Sequence variants of a helical minibinder against a PemK-like toxin

The starting design was a 67-residue minibinder that laid two helices across a loop-rich surface of its target, a PemK-like, MazF-like toxin of a type II toxin-antitoxin system from the FCB group of bacteria. All structures and outcomes here were predicted by a model rather than measured, and real binding may differ.

Target sequence: MEDKNGVLAKLHDEVCVVKYAEDLHVGDIIYVQLDSADGINTQGYPTRLKYVVVSGAKSDRKQIAAVLINSENDYSNDPEWQNEQYLLSQKNYADFLEYDSWLDCFEIKELKVRKIVARKAEKKGCLNNYDLRVMMQKLKDSEFIDEHLKKVYGINSFELPEN

Starting design: QGLVPLLINDGQSISEKIAILKEGMKVLHVIVKILVKSGKMTPEARAILKREFKEFRAKLPELHAQQ

The binder's first helix lay against the target's Tyr75, Trp81, Phe106 and Glu107. Its second helix presented Arg46, Lys50 and Arg57 to the target's acidic Asp78, Glu80, Glu143 and Glu147, and set Phe53 against the target's Phe144. Below, residues numbered up to 67 belong to the binder and higher numbers to the target. Each round began from the current lead, initially the starting design.

Round 1 combined H29M, K33F and R57K. His29 had rested on Phe106 and Glu107 and hydrogen-bonded to the Phe144 backbone, while Lys33 and Arg57 had formed salt bridges with Glu107 and Glu147, respectively. The variant scored far below the current lead and could not be placed reliably on the target. Losing polar contacts on both helices may have been responsible, but no single mutation could be blamed.

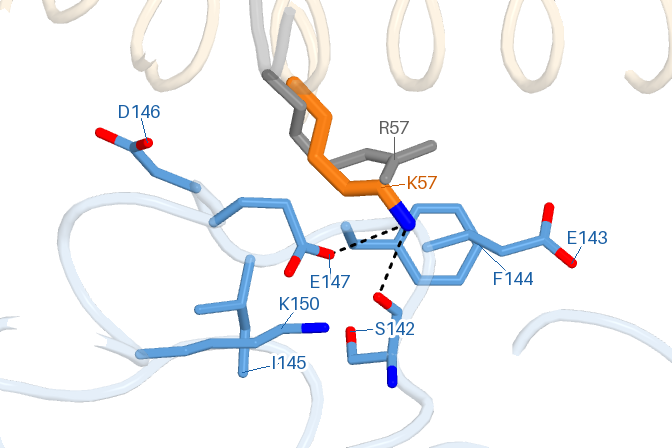
R57K is shown near the target's Glu143, Ile145 and Glu147, with the old side chain in gray, the new one in orange and target residues in blue. Dashes in these pictures mark polar contacts in a single prediction; a bond that most other predictions lack is treated as absent in the text.

Round 2 made K50M, F53V and R57V, all in the second helix. Lys50 had paired with Glu80 and Glu143, Phe53 had leaned on Phe144, and Arg57 had held Glu147 and the Glu143 backbone. This design scored far below the lead, with no dependable binding pose. Removing two positive charges from beside an acidic surface while shrinking an aromatic side chain probably left the helix little to hold on with.

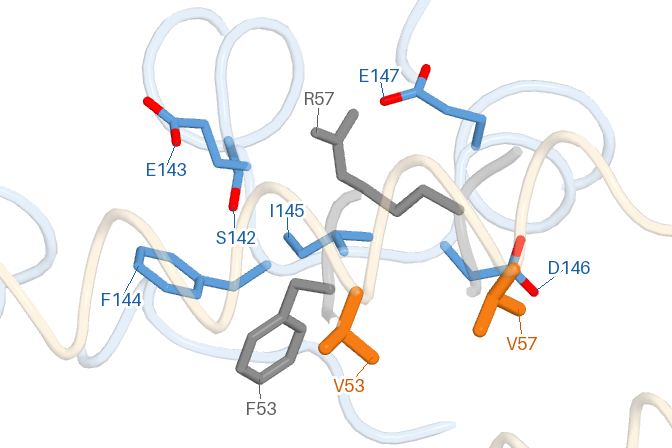
R57V and F53V are overlaid on the earlier design's pose, beside the target's Glu143, Phe144 and Glu147.

Round 3 introduced V36Q, R46Y and H64S. Val36 had touched Asp78 and Trp81, Arg46 had bridged to Asp78 and Glu80, and His64 had hydrogen-bonded to His148. The combination scored far below the lead, and its position on the target was uncertain. The loss of the Arg46 charge was one plausible cause among the three changes.

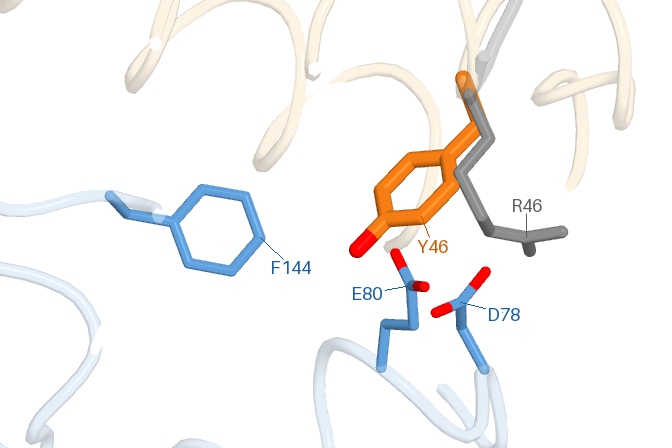
R46Y is superimposed on the earlier design's pose near the target's Asp78, Glu80 and Phe144.

In round 4 the mutations were M41Y, R46H and R57H. Met41, in the loop between the helices, had only grazed Asp78, whereas the arginines had made salt bridges to Asp78, Glu80 and Glu147. The result scored far below the lead and gave no trustworthy complex. Histidine is shorter than arginine and mostly uncharged, so it probably could not sustain those pairings.

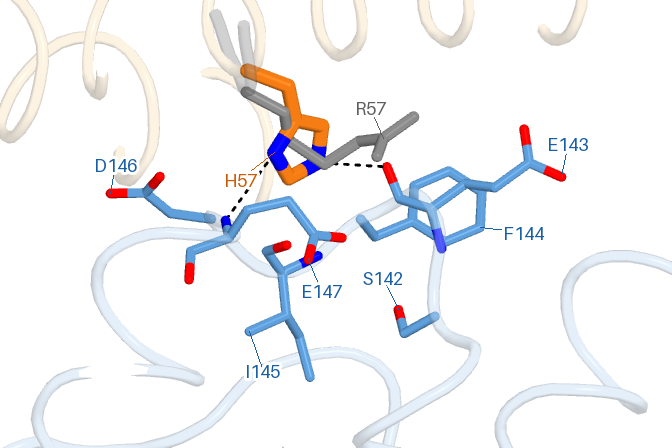
R57H appears alongside the target segment from Ser142 to Glu147.

Round 5 altered the first helix with K22H, V32K and K33M. Lys22 had paired with Glu110, Val32 had sat against Phe106, and Lys33 had lain over Trp81 and Phe106 while pairing with Glu107. The variant scored far below the lead, and the model found no convincing placement. It may have suffered from losing the salt bridges, from bringing a charge against Phe106, or from both.

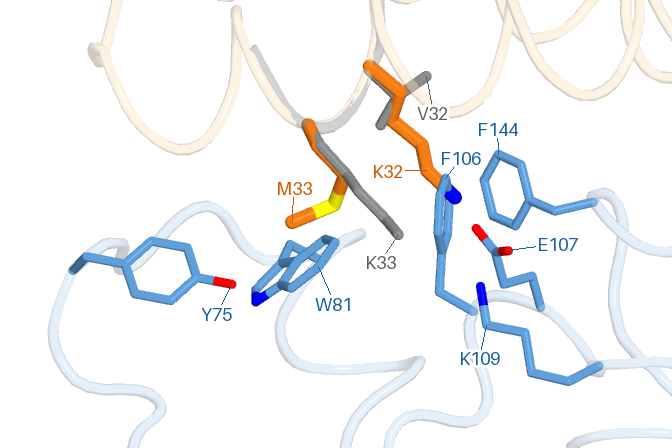
K33M and V32K are laid over the earlier design's pose by the target's Trp81, Phe106 and Glu107.

Round 6 tested V32I alone, adding one carbon to a side chain that rested on Phe106. It scored far below the lead. No reliable pose emerged, so there were no contacts to explain why such a conservative mutation had so large an effect.

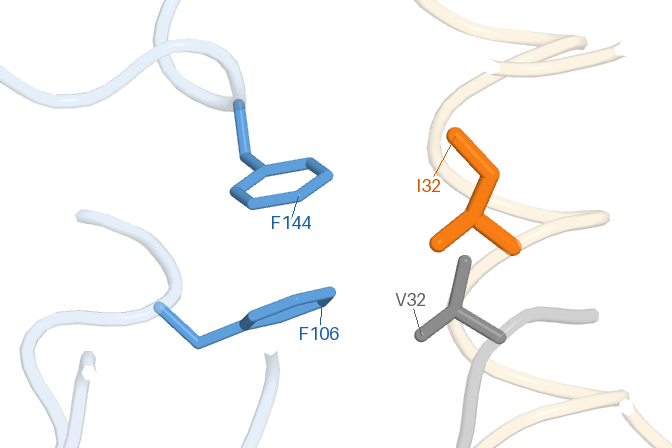
V32I is seen next to the target's Phe106 and Phe144.

Round 7 combined V32Y with L60G and H64S. Val32 had contacted Phe106, and toward the end of the second helix Leu60 had touched Asp146 and His64 had bonded to His148. The design scored about level with the lead and was not kept. Tyr32 reached both Phe106 and Phe144 and hydrogen-bonded to Asp78, Ser64 retained a bond to His148, and Gly60 lost Asp146. Gains and losses may have cancelled. Since tyrosine fitted here, bulk alone seemed an unlikely explanation for the isoleucine result.

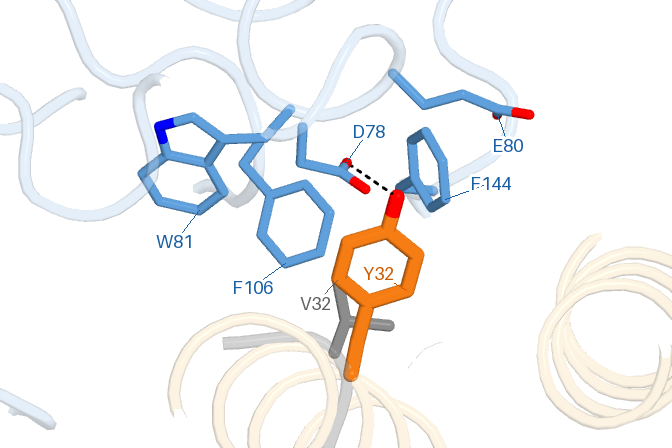
V32Y is drawn among the target's Asp78, Trp81, Phe106 and Phe144.

Round 8 made F53H, replacing the ring that lay against Phe144. This variant scored far below the lead and lacked a credible pose. Histidine is also aromatic, but it is smaller and more polar, which suggested that the site preferred a larger, hydrophobic ring.

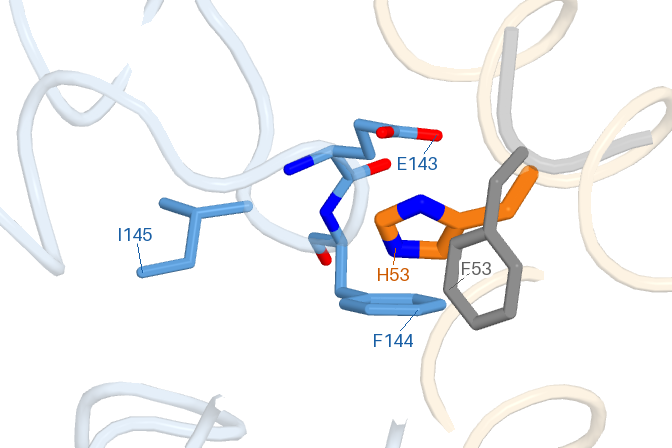
F53H is overlaid on the earlier design's pose beside the target's Glu143, Phe144 and Ile145.

Round 9 made K33R. Lys33 had touched Trp81 and Phe106 and paired with Glu107, close to the like charge of the target's Lys109. The variant scored above the starting design and became the current lead. Arg33 formed salt bridges with Asp74 and Asp104 and lay against Tyr75, hydrogen-bonding to it. Elsewhere, Val32 and Met41 gained contact with Trp81, although Lys50 lost its bridge to Glu143. Arginine's longer reach and broad guanidinium group probably suited this spread of carboxylates.

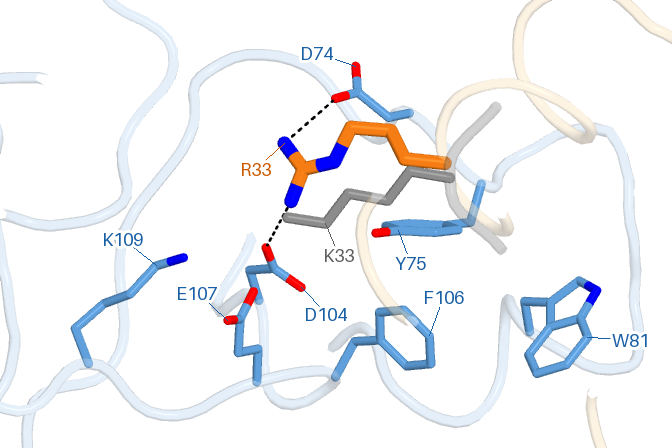
K33R is shown with the target's Asp74, Tyr75, Asp104, Glu107 and Lys109.

Round 10 added P61T in the second helix, where Pro61 had made no consistent contact with the target. It scored above the lead and was carried forward with K33R. Thr61 only brushed Glu147, but Arg57 regained contact with Ile145 and no longer sat near the target's Lys150. Proline cannot donate a backbone hydrogen bond, so the benefit may have come from a more regular helix.

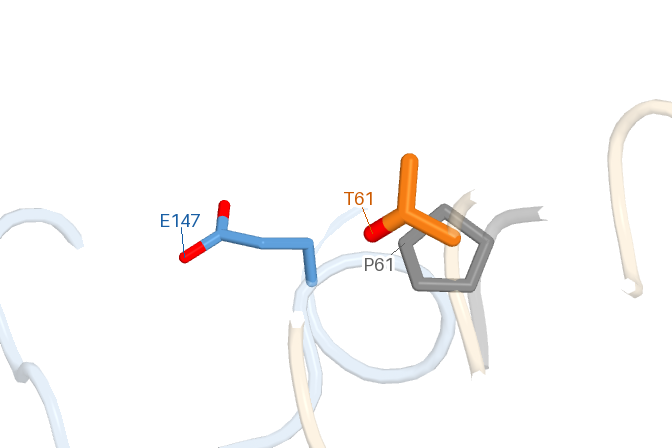
P61T appears near the target's Glu147.

Round 11 brought together S15D, V36Y and I48F. In the current lead Val36 touched Tyr75 and Trp81, while Ser15 and Ile48 had no lasting target contacts. Scoring above the lead, this design replaced it, and all three mutations were kept. Tyr36 spread over Ser76, Asp78 and Trp81 and hydrogen-bonded to Asp78, and Lys50 recovered its bridge to Glu143. Asp15 and Phe48 stayed off the interface. Tyrosine offered the most visible explanation, but the other two could have acted through the binder's fold, and their effects were not separated.

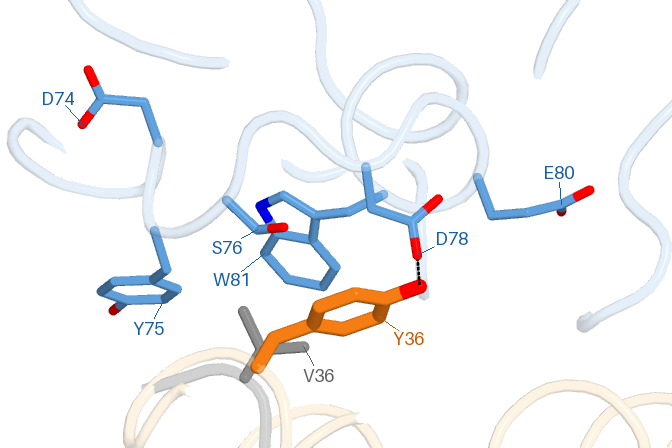
V36Y is pictured with the target's Tyr75, Ser76, Asp78 and Trp81.

Round 12 tested F53I at the contact with Phe144. The variant scored far below the lead. Ile53 still touched Phe144 and Lys54 gained a salt bridge to Glu143, while His29 lost a hydrogen bond it had been making to the Phe106 backbone. These shifts did not readily explain so large a drop. Together with F53H, the result suggested that the position needed both the flat shape and the hydrophobicity of phenylalanine.

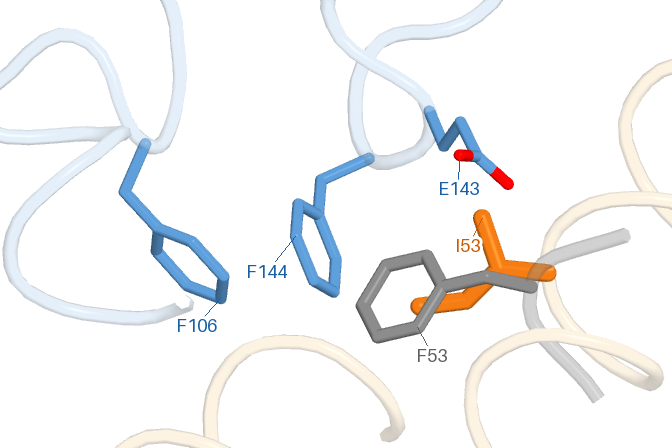
F53I is shown beside the target's Phe106, Glu143 and Phe144.

Round 13 made H29Y. His29 had lain against Phe106 and Glu107 and bonded to the backbones of Phe106 and Phe144. The variant scored on a par with the lead, which stayed unchanged. Tyr29 preserved the packing and the bond to Phe144, and gave up the Phe106 bond while adding packing against Phe144. Either hydrogen-bonding ring apparently served.

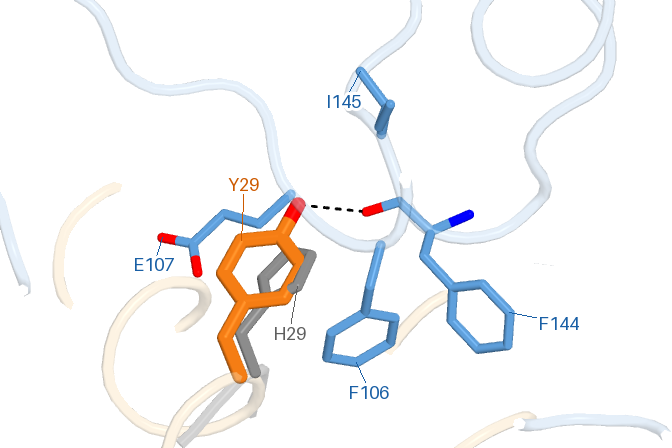
H29Y is drawn with the target's Phe106, Glu107, Phe144 and Ile145.

Round 14 combined M25L, H29I and R57H. Met25 had touched Asp146, His29 had made its backbone bonds, and Arg57 had stretched along Glu143, Ile145 and Asp146 while pairing with Glu147. The design scored far below the lead, and its pose could not be established. Isoleucine has no hydrogen-bonding side chain and histidine carries little charge, so either may have contributed. Every variant lacking Arg57 had fared similarly, though always with other mutations present.

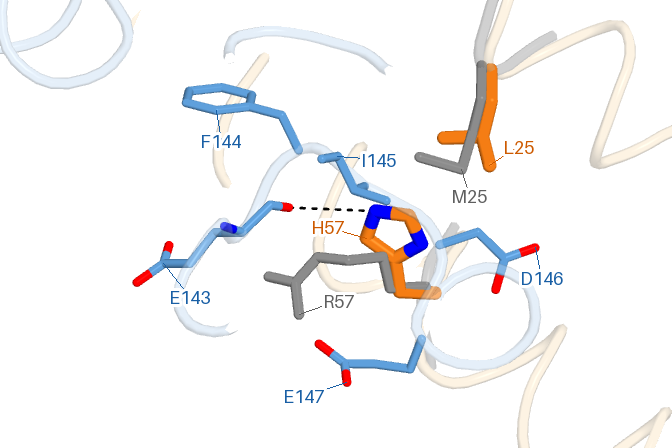
R57H and M25L are seen along the target segment from Glu143 to Glu147.

Round 15 made V32A, shortening a side chain that rested on Phe106. It scored below the lead. Ala32 still touched Phe106, but Tyr36, one turn along the helix, lost its contact with Ser76 and its bond to Asp78. Alanine may have filled too little space to keep its neighbor positioned, although V32I had shown that a larger residue was not necessarily better.

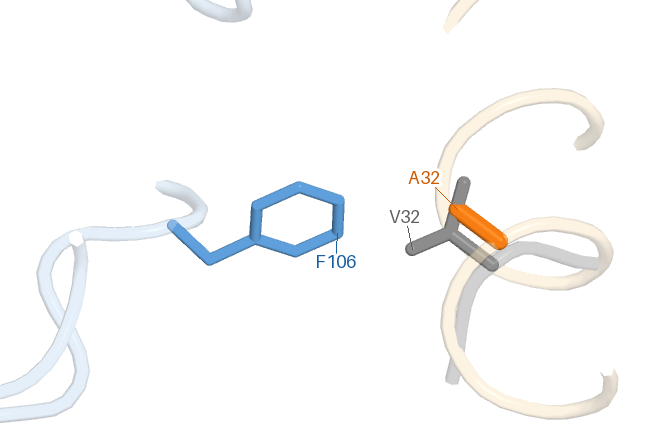
V32A appears next to the target's Phe106.

Round 16 tested K37R, where Lys37 had leaned on Tyr75. The two designs scored about the same, and lysine was retained. Arg37 kept the contact and added a hydrogen bond to Tyr75. Such a bond may have gained little because it replaced similar bonds to water.

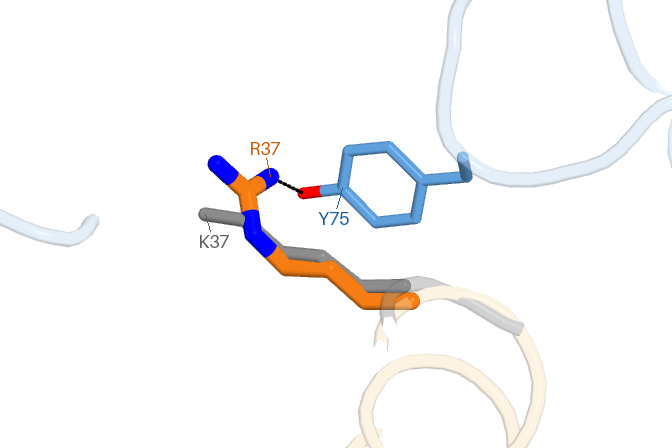
K37R is pictured beside the target's Tyr75.

Round 17 made Y36H, exchanging the ring that covered Ser76, Asp78 and Trp81 and bonded to Asp78. The variant scored below the lead. His36 kept the hydrogen bond and the Trp81 contact but touched Tyr75 in place of Ser76, and Lys37, Arg46 and Lys50 each lost some packing. The bond alone therefore seemed insufficient, and tyrosine's larger ring may have seated the helices better.

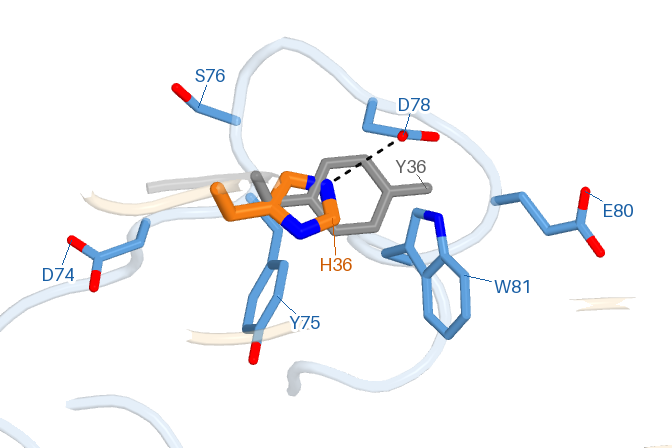
Y36H is shown among the target's Tyr75, Ser76, Asp78 and Trp81.

The best design was the lead from round 11, carrying S15D, K33R, V36Y, I48F and P61T. It scored far above the starting design, and its interface was predicted with confidence.

Final design: QGLVPLLINDGQSIDEKIAILKEGMKVLHVIVRILYKSGKMTPEARAFLKREFKEFRAKLTELHAQQ

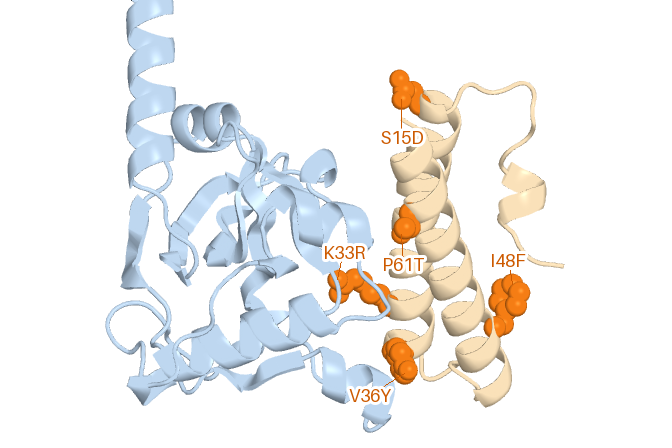
The whole final complex is shown with the target in pale blue, the binder in pale orange and the side chains that differ from the start as orange spheres.

Overall, the predictions favored a binder that covered the target's Trp81, Phe106 and Phe144 and met the surrounding acidic residues with positive charges. At the center they favored phenylalanine at binder position 53, histidine or tyrosine at 29 to bond with the target's backbone, tyrosine at 36 to span Ser76, Asp78 and Trp81, and valine at 32, where tyrosine was also tolerated in one combination. Around these, they preferred arginine to lysine at 33, which in the final design paired with Asp104 and Glu107, and threonine to proline at 61. Lys22, Arg46, Lys50 and Arg57 supplied the other modelled salt bridges and appeared worth keeping, although none was tested alone. The predictions disfavored histidine or isoleucine at 53, isoleucine or alanine at 32, histidine in place of Tyr36, and combinations that stripped positive charge from the binding face.